Nanobody mutations against a MIP18 family-like domain, trial by trial

The target is the MIP18 family-like domain-containing protein from Caldisericum exile.

Target sequence: MNELERKIIEALKKVKDPETGNDIISENLVYGFTPKEQYIKVFVSFEGSTPTCNFCKAISWTIIDKISSEIISALKEIGFETVEVVEELNPKLIYKAG

Starting nanobody: QVQLVESGGGVVQTGDSLMLSCTVSGHSGRISVMGWFRQTPRKQREFVAAIRSSSGYAIYGNSVKGRFTVSRDNAKNMVYLRMNSLKPEDTAVYFCAVAKLFFDDLDEEDNYDYWGQGTQVTVSS

Modelled complex:
């Protein structure tokens, strides 16, 4: 894992699930990410269902929007100009872009 | 403790087919990428194939493209490598590996969190 990937993970760890207080990396909400120069795509799952996925049961759009906005803010803070948050199970579904 | 166990290795002839299996056991949480690497004595470990567990998107090393197919069975926590048209240069120890997070560089061994002990494949000329 290179230094940029470490910075991205640390930035994403600042984003908390408002329902549990746990960060989105520790909750396994984030599947991965693909940075390209000043652009990054972050793959998350709000549609997936697992025993450890707190968002899979009864997720409101308000919570999805809040987490997606915080992902964008965190990654812009470390230098990305464009951030997309997409659904891992259907990457054509964009939760937020900025 | 996560354990990966490869099976299906053996001795075959040039042109034969062989299928390797890898079982992922233990409580690892969600796995996002499953991959195969191989190593011969005195050479660096070579990327063979990887598959994203959710989408089934697969990539292959140039030396095996068109001959090998990676697949997975998420319900059984298994990944497979079907090897067709085997050549003597495919002789190696084959390792299964998995990762909790994927990055753009699925062919980089440093991105894999858990590794099996390997299974020997020997292709006689």
């Amino acid at each position: 894992m290179n230094e940029l990937e470490r910075k991205i993970i640390e930035a994403l760890k600042k984003v908390k699930d408002p329902e549990t207080g746990n960060d989105i990396i520790s909750e396994n909400l984030v599947y991965g990410f693909t940075p390209k120069e000043q652009y990054i795509k972050v793959f998350v799952s709000f549609e997936g269902s697992t025993p450890t996925c707190n968002f899979c049961k009864a997720i409101s759009w308000t919570i999805i929007d809040k987490i997606s906005s915080e992902i964008i803010s965190a990654l812009k803070e470390i230098g990305f100009e464009t951030v997309e948050v997409v659904e891992e199970l259907n990457p054509k579904l964009i939760y937020k872009a900025g | 403790q996560v354990q990966l166990v490869e099976s299906g290795g053996g001795v075959v002839q040039t042109g034969d087919s062989l299928m390797l299996s890898c079982t992922v056991s233990g409580h690892s949480g969600r796995i996002s990428v499953m991959g195969w690497f191989r190593q011969t004595p005195r050479k660096q470990r070579e990327f063979v194939a990887a598959i994203r567990s959710s989408s089934g998107y697969a990539i292959y090393g140039n030396s095996v493209k068109g001959r090998f197919t990676v697949s997975r069975d998420n319900a059984k926590n298994m990944v497979y490598l079907r090897m067709n048209s085997l050549k003597p240069e495919d002789t190696a120890v084959y390792f299964c590996a998995v990762a909790k997070l994927f990055f753009d560089d699925l062919d980089e061994e440093d991105n894999y969190d858990y590794w099996g002990q390997g299974t020997q494949v020997t292709v006689s000329s």

Whether a mutation strengthens, weakens or preserves binding is judged here by computation, and the structures are computed models too; nothing is measured.

Trial 1 puts histidine in place of Leu101, in CDR3 of the nanobody (residues are numbered sequentially along each chain). The mutation is predicted to strongly destabilize the complex, so the baseline stays as the starting design. There, Leu101 lies against target residues Ile9, Val30 and Tyr31. With histidine, the model finds no dependable placement for the binder. A likely reason is that histidine is too polar for this largely greasy surface.

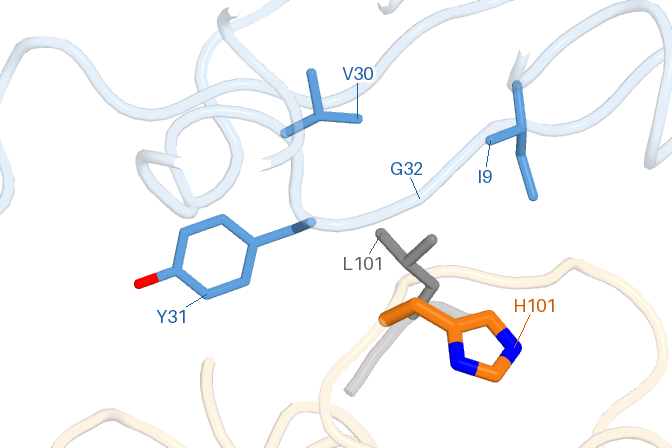
Close-up of histidine in place of Leu101, laid onto the baseline pose, with the old side chain gray, the new one orange and target residues Ile9, Val30, Tyr31 and Gly32 blue. Only one of the repeated predictions is pictured each time, with dashes for its possible hydrogen bonds; only those that persist from model to model count as bonds in the text.

Trial 2 makes four mutations in CDR3: arginine in place of Phe102, arginine in place of Phe103, serine in place of Asp104 and tyrosine in place of Asp110. The set is strongly disfavored by the calculation, and the baseline is unchanged. Phe102 covers the target's Tyr31, Gly32 and Phe43, while its backbone hydrogen-bonds with the backbone of Tyr31 and Phe33. Phe103 sits on Met1, Glu5, Ile9 and Phe33. Asp104 touches Thr34, and Asp110 only grazes Met1. The variant has no reliable pose. Charged arginines probably make poor substitutes for two aromatic rings, though the four mutations are not separated.

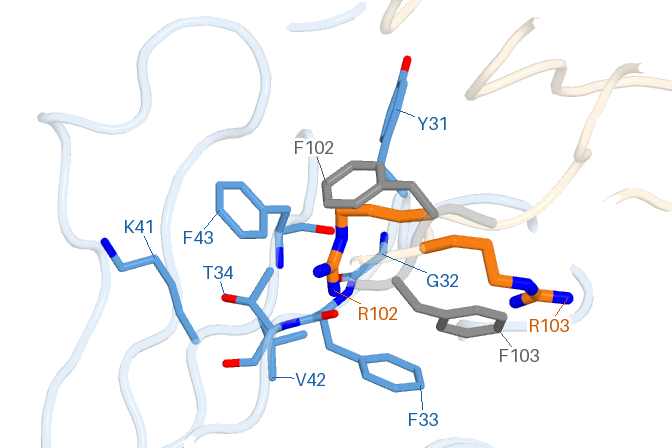
Close-up of arginine in place of Phe102 and of Phe103, laid onto the baseline pose, with target residues including Tyr31, Phe33, Thr34 and Phe43.

Trial 3 places isoleucine in place of Ser54, in CDR2, and serine in place of Asn111, in CDR3. The pair is computed to be favorable and becomes the new baseline. Ser54 hydrogen-bonds to the target's Glu88. Isoleucine gives up that bond but reaches across Tyr31, Glu88 and Leu89. Position 111 goes from slight contact with Met1 and Glu5 to no steady contact. The wider nonpolar surface at 54 may account for the gain, but the pair is not tested apart.

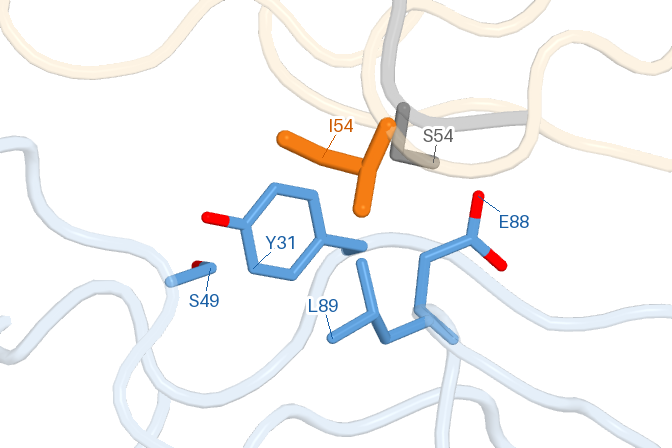
Close-up of isoleucine in place of Ser54, with target residues Tyr31, Ser49, Glu88 and Leu89.

Trial 4 tests a single mutation, tryptophan in place of Phe102. It is predicted to destabilize the complex, and the baseline holds. Tryptophan still covers Tyr31, Gly32, Phe43 and Glu88, adds Phe33 and Thr34, and forms a hydrogen bond to Glu88. One of the two backbone hydrogen bonds, the one with Phe33, disappears. On balance the contacts look at least as rich, so they do not clearly explain the result.

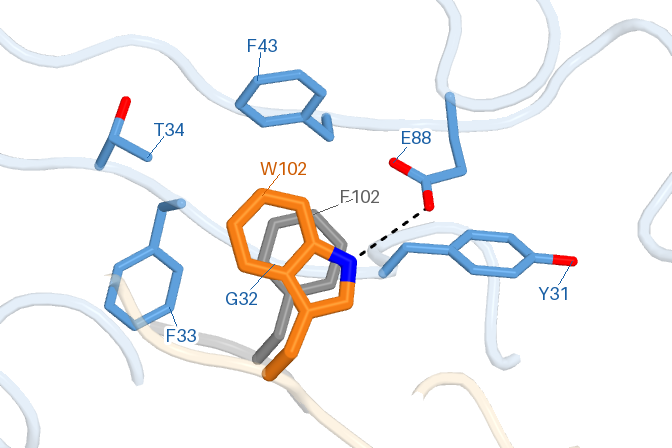
Close-up of tryptophan in place of Phe102, with target residues Tyr31, Gly32, Phe33, Thr34, Phe43 and Glu88.

Trial 5 returns to the same position with asparagine in place of Phe102. This is computed to be highly unfavorable, and the baseline remains. The phenylalanine ring rests on Tyr31, Gly32, Phe43 and Glu88 of the target. With asparagine, the binder no longer has a trustworthy position. The simplest inference is that a small polar side chain cannot replace the ring's nonpolar surface.

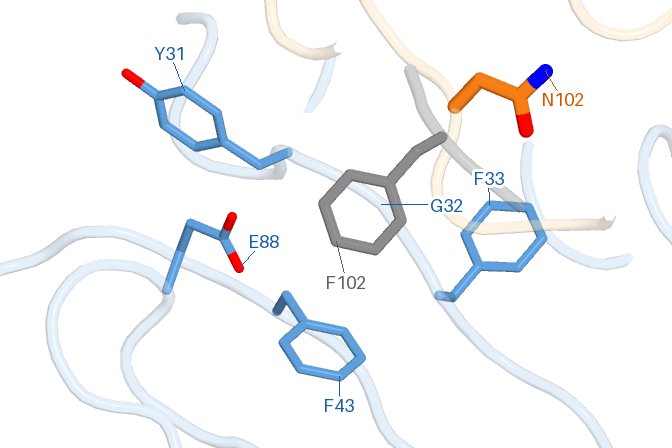
Close-up of asparagine in place of Phe102, laid onto the baseline pose, with target residues Tyr31, Gly32, Phe33, Phe43 and Glu88.

Trial 6 puts glycine in place of Asp104, in CDR3. Alone, this mutation is predicted to stabilize the complex, and it joins the baseline. Asp104 lies against Thr34; glycine instead offers a backbone hydrogen bond with the backbone of Phe33. Nearby, Phe103 shifts from Met1 and Ile9 toward Asn2 and Leu4, Arg30 gains a hydrogen bond to the backbone of Val30, and Asp105 is no longer close to Glu5, which shares its negative charge. Easing that repulsion may help.

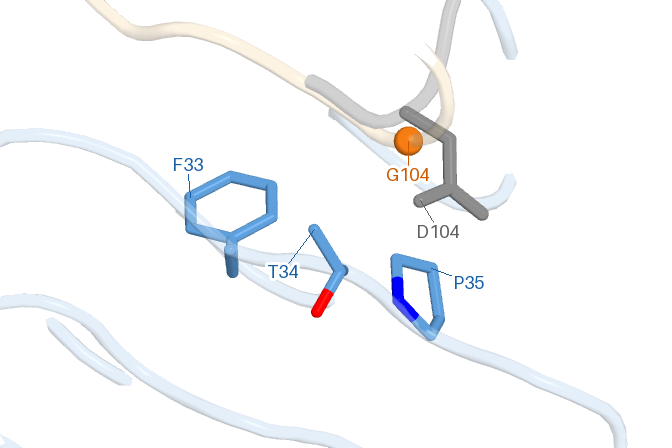
Close-up of glycine in place of Asp104, with target residues Phe33, Thr34 and Pro35.

Trial 7 combines asparagine in place of Ser32, in CDR1, with valine in place of Leu101. The calculation strongly disfavors the pair, leaving the baseline alone. Ser32 hydrogen-bonds to the backbone of Tyr31 and touches that residue, while Leu101 fills space against Ile9, Val30 and Tyr31. The variant settles into no dependable pose. Valine, being smaller, probably covers less of that nonpolar patch, but the share of each mutation is unknown.

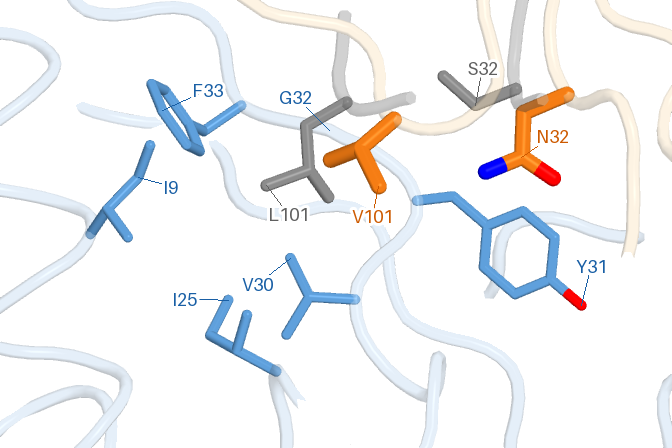
Close-up of valine in place of Leu101 and asparagine in place of Ser32, with target residues including Ile9, Ile25, Val30 and Tyr31.

Trial 8 changes all three loops: threonine in place of Ser32, asparagine in place of Arg52, valine in place of Ile54 and lysine in place of Asp105. Together they are predicted to destabilize the complex severely, and the baseline stands. Arg52, in CDR2, forms a salt bridge with Glu88 and touches Phe43. Ile54 covers Tyr31, Glu88 and Leu89; Asp105 merely skims Lys36. No clear pose emerges for the variant. Losing the positive charge opposite Glu88 may contribute, though no mutation is isolated.

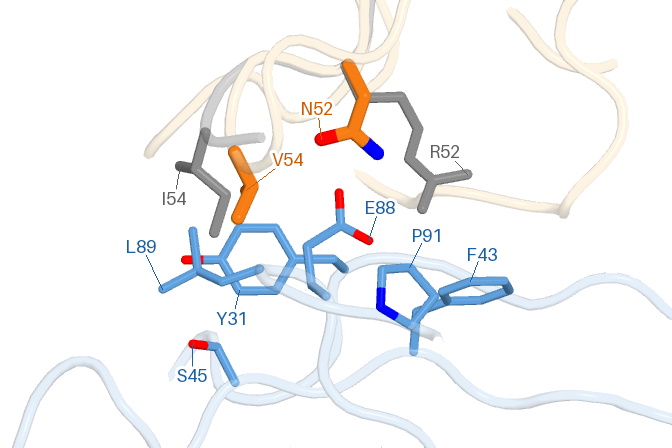
Close-up of valine in place of Ile54 and asparagine in place of Arg52, laid onto the baseline pose, with target residues including Tyr31, Phe43, Glu88 and Leu89.

Trial 9 brings leucine in place of Arg30, valine in place of Arg52, threonine in place of Ser55 and leucine in place of Phe103. The combination is computed to be very unfavorable; the baseline does not move. Arg30 hydrogen-bonds to Tyr31 and to the backbone of Asn28 and Val30, and Arg52 pairs with Glu88. Ser55 makes only light contact with Glu88 and Leu89. Phe103 sits among Asn2, Leu4, Glu5, Phe33 and Pro35. The variant's pose is unreliable. Leucine's lack of an aromatic ring may matter at 103, but the blame cannot be divided.

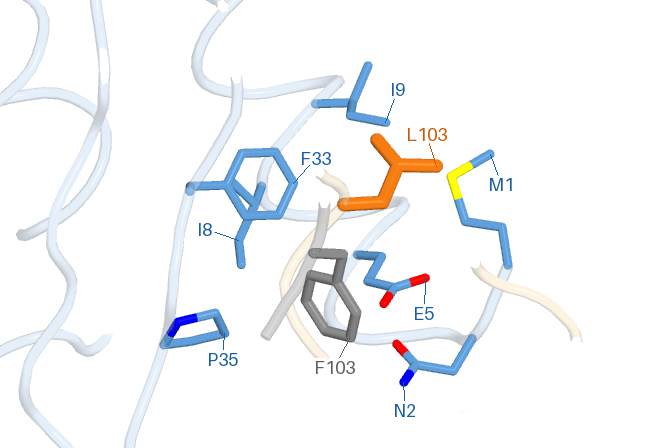
Close-up of leucine in place of Phe103, with target residues including Met1, Glu5, Ile9, Phe33 and Pro35.

Trial 10 introduces threonine in place of Ser32, asparagine in place of Ser55, methionine in place of Phe102 and tryptophan in place of Phe103. This set is strongly disfavored by the calculation, so the baseline persists. It touches Ser32's hydrogen bond to the backbone of Tyr31, the Phe102 ring on Tyr31, Gly32 and Phe43, and the Phe103 contacts around Glu5, Phe33 and Pro35. The binder has no settled position. Methionine is nonpolar but not aromatic, a possible weakness at 102; the result says little about tryptophan at 103 by itself.

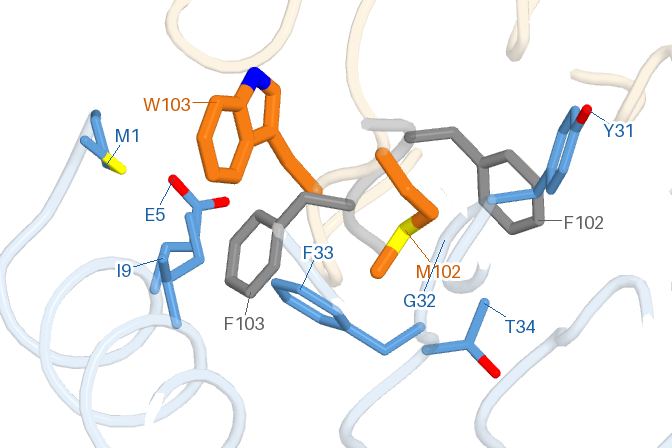
Close-up of methionine in place of Phe102 and tryptophan in place of Phe103, with target residues including Met1, Glu5, Tyr31 and Phe33.

Trial 11 repeats tryptophan in place of Phe102, now with Gly104 in the baseline. Again the mutation is predicted to destabilize the complex, and it is not carried forward. This time both backbone hydrogen bonds, with Tyr31 and Phe33, survive. Tryptophan covers Tyr31, Gly32 and Phe43 as before and adds Phe33 and Thr34. Nothing in these contacts explains the loss.

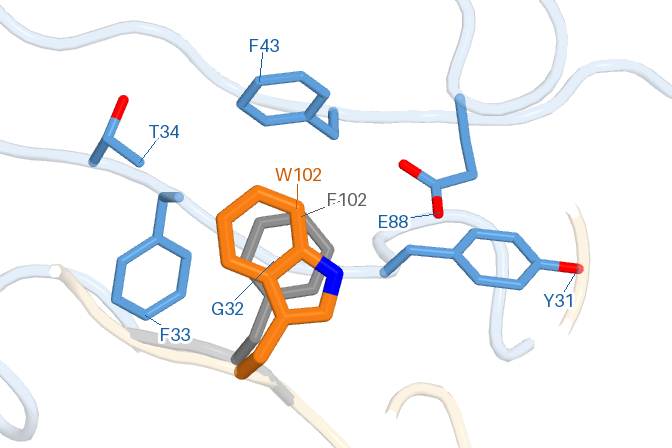
Close-up of tryptophan in place of Phe102 in the Gly104 baseline, with target residues Tyr31, Gly32, Phe33, Thr34, Phe43 and Glu88.

Trial 12 pairs lysine in place of Phe103 with valine in place of Gly104. The change is computed to be highly unfavorable, and the baseline is kept. Here the nanobody sits differently on the target. Lys103 has no steady contact, in contrast to Phe103 against Asn2, Leu4, Glu5, Phe33 and Pro35. Val104 loses the backbone bond with Phe33 and only skims Ile9 and Ile25. Probably a charged, flexible lysine cannot replace the ring, although valine may share the blame.

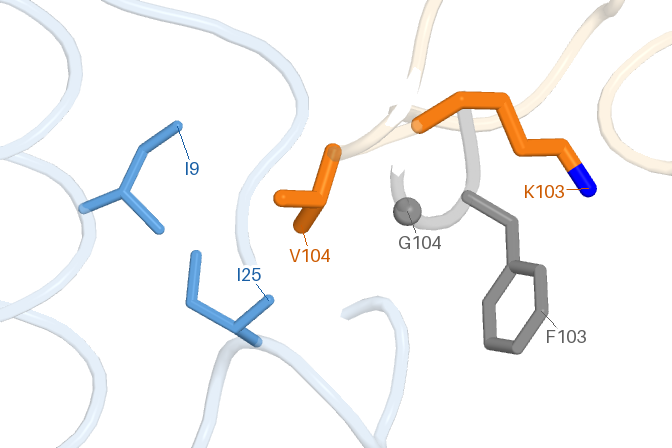
Close-up of lysine in place of Phe103 and valine in place of Gly104, the old binder laid onto the new pose, with target residues Ile9 and Ile25.

Trial 13 joins serine in place of Ile54 with methionine in place of Phe102. It is predicted to destabilize the complex strongly, and the baseline survives. Ile54 spreads over Tyr31, Glu88 and Leu89, while Phe102 covers Tyr31, Gly32 and Phe43. Without both, no firm pose is found. Serine gives up nonpolar surface at 54, which plausibly hurts, but methionine changes at the same time.

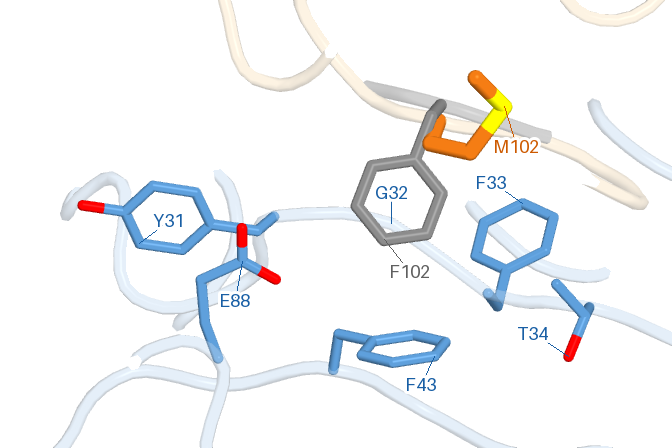
Close-up of methionine in place of Phe102, with target residues Tyr31, Gly32, Phe33, Thr34, Phe43 and Glu88.

Trial 14 rebuilds CDR3 with phenylalanine in place of Leu101, tryptophan in place of Phe102, tryptophan in place of Phe103 and tyrosine in place of Ser111. The calculation favors the set, which becomes the baseline. Phe101 touches Ile9, Ile25, Val30 and Phe33. Trp102 keeps both backbone bonds, gains Thr34 and Glu88, and hydrogen-bonds to Glu88. Trp103 lies on Glu5, Ile8, Ile9, Phe33 and Pro35, and Tyr111 reaches Glu5. The larger aromatic surface probably helps as a group; the trial credits no single mutation.

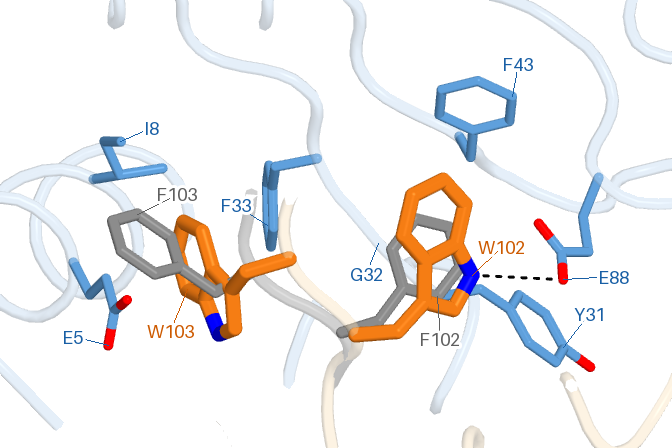
Close-up of tryptophan in place of Phe102 and of Phe103, with target residues including Glu5, Ile8, Phe33, Phe43 and Glu88.

Trial 15 reverses two of these, with leucine in place of Phe101 and phenylalanine in place of Trp102. The pair is computed to be unfavorable, and the baseline keeps its aromatic residues. Leu101 loses Ile25 and Phe33 but regains Tyr31. Phe102 keeps its backbone bonds yet loses Thr34 and the hydrogen bond to Glu88. Reduced aromatic surface is a reasonable explanation, without showing which reversal costs more.

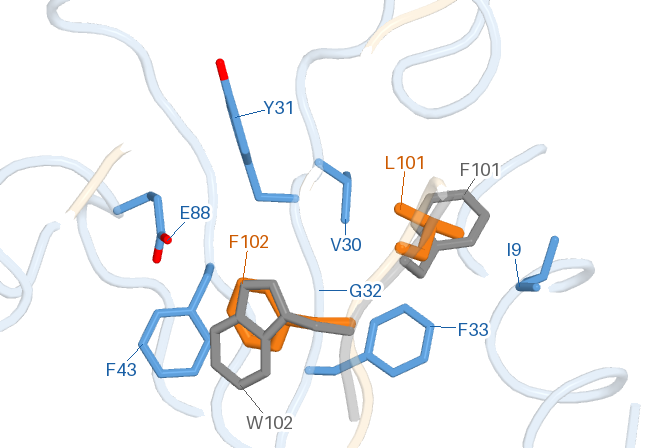
Close-up of phenylalanine in place of Trp102 and leucine in place of Phe101, with target residues including Ile9, Val30, Phe33, Phe43 and Glu88.

Trial 16 tries asparagine in place of Ser55, asparagine in place of Lys100, tyrosine in place of Trp103 and phenylalanine in place of Asp110. Together they are strongly disfavored, and the baseline is retained. Trp103 covers Glu5, Ile8, Ile9, Phe33 and Pro35; the other three residues make only passing contact. The variant lacks a dependable pose. Tyrosine is smaller and more polar than tryptophan, which may weaken the fit at 103, but the mutations arrive together.

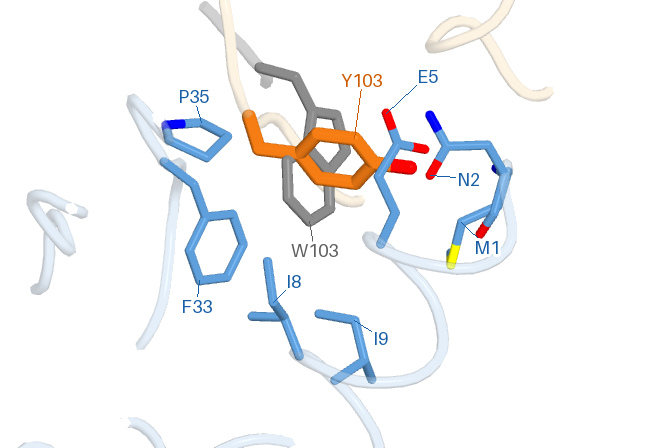
Close-up of tyrosine in place of Trp103, laid onto the baseline pose, with target residues including Glu5, Ile8, Ile9, Phe33 and Pro35.

Trial 17 sets valine in place of Ile54, leucine in place of Ser55, tyrosine in place of Trp103 and serine in place of Gly104. The group is predicted to be severely destabilizing, so the baseline carries on. At stake are Ile54's cover of Tyr31, Glu88 and Leu89, Trp103's broad nonpolar contact, and the backbone bond between Gly104 and Phe33. Once more the pose is uncertain. Valine and tyrosine both offer less surface than the residues they replace, a plausible but unseparated cause.

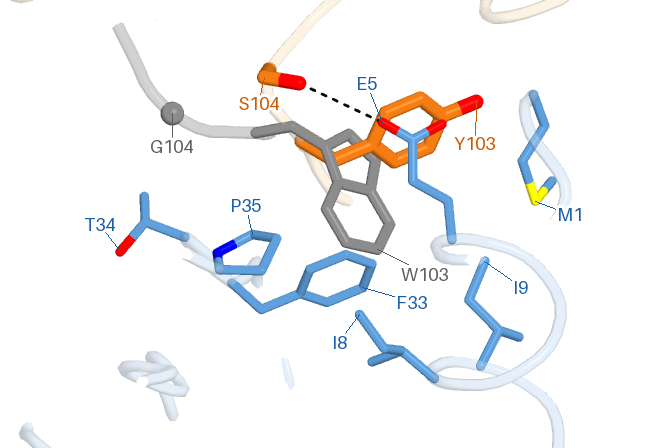
Close-up of tyrosine in place of Trp103 and serine in place of Gly104, with target residues including Glu5, Ile8, Phe33, Thr34 and Pro35.

Trial 18 makes four mutations: asparagine in place of Arg30, lysine in place of Arg52, aspartate in place of Gly104 and aspartate in place of Tyr111. They are computed to be favorable together and form the new baseline. Asn30 keeps contact with Asn28 but loses the hydrogen bonds to the backbone of Asn28 and Val30. Lys52 only grazes Glu88, without the salt bridge. Asp104 preserves the backbone bond with Phe33, and Asp110 gains one with Met1. Asp111 sits near Glu5, also negative. Most of these changes look like losses, so the contacts leave the improvement largely unexplained.

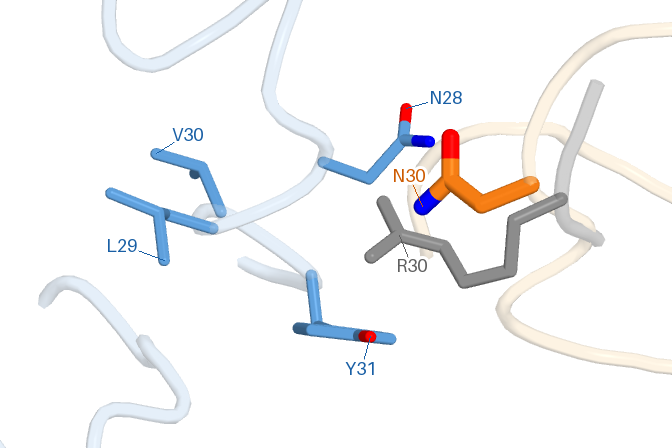
Close-up of asparagine in place of Arg30, with target residues Asn28, Leu29, Val30 and Tyr31.

Trial 19 applies leucine in place of Ile54, asparagine in place of Ser55, glycine in place of Asp104 and tyrosine in place of Asp110. The calculation strongly disfavors the set, and the baseline stays. Ile54 rests on Tyr31, Glu88 and Leu89, Ser55 grazes the last two, and Asp104 and Asp110 form backbone bonds with Phe33 and Met1. The variant yields no reliable pose, and the contacts cannot say which mutation is responsible.

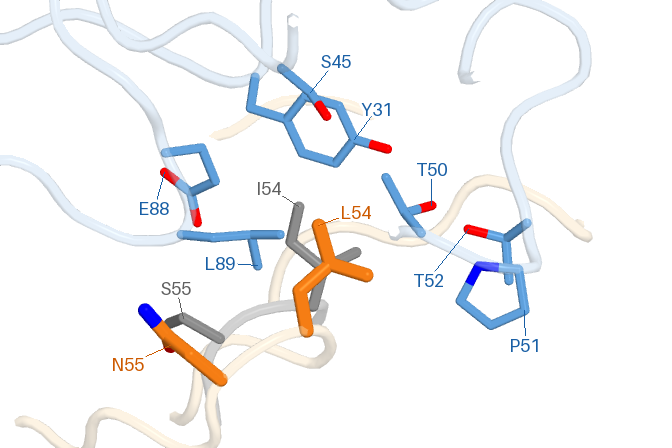
Close-up of leucine in place of Ile54 and asparagine in place of Ser55, with target residues including Tyr31, Ser45, Glu88 and Leu89.

The overall best is therefore the design from trial 18, predicted to bind far better than the starting nanobody.

Final nanobody: QVQLVESGGGVVQTGDSLMLSCTVSGHSGNISVMGWFRQTPRKQREFVAAIKSISGYAIYGNSVKGRFTVSRDNAKNMVYLRMNSLKPEDTAVYFCAVAKFWWDDLDEEDDYDYWGQGTQVTVSS

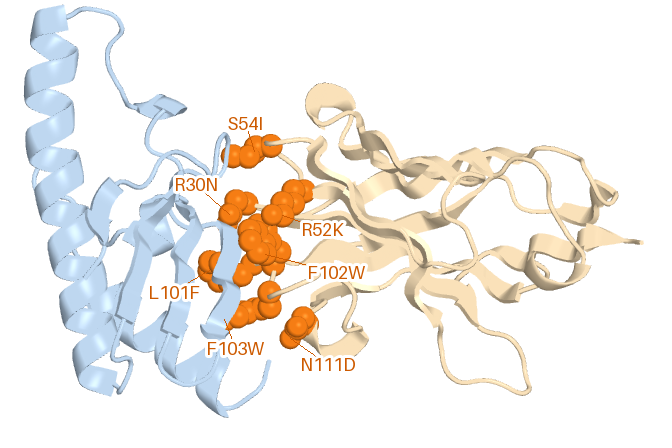
The whole final complex, with the target pale blue, the binder pale orange and the side chains that differ from the start shown as orange spheres.

What does this target want from a binder? The predictions favor a CDR3 that presents aromatic residues at 101, 102 and 103 to the nonpolar surface around Ile8, Ile9, Ile25, Val30, Phe33 and Pro35, and to neighboring Tyr31 and Phe43. At 101, histidine alone fares badly. At 102, asparagine alone does too, and tryptophan is unfavorable alone but part of a favorable set, so its value seems to depend on its neighbors. At 103, tryptophan belongs to the best design, while sets containing arginine, lysine, leucine or tyrosine all do poorly. The backbone bonds from 102 to Tyr31 and Phe33 are also worth keeping.

In CDR2, isoleucine at 54 is the favored choice over Tyr31 and Leu89; every set that replaces it with valine, leucine or serine fails, though never in isolation. Position 52 faces Glu88, and the favorable designs keep a positive charge there. In CDR1, Ser32 holds the backbone of Tyr31, and no set that changes it succeeds.

Position 104 is less clear: glycine helps once by itself, yet aspartate returns within the best set. What to avoid is mainly polar or charged side chains where CDR3 meets the greasy surface. Negative charge near Glu5 looks like a risk on paper, but the best design carries Asp111 there, so that caution remains tentative.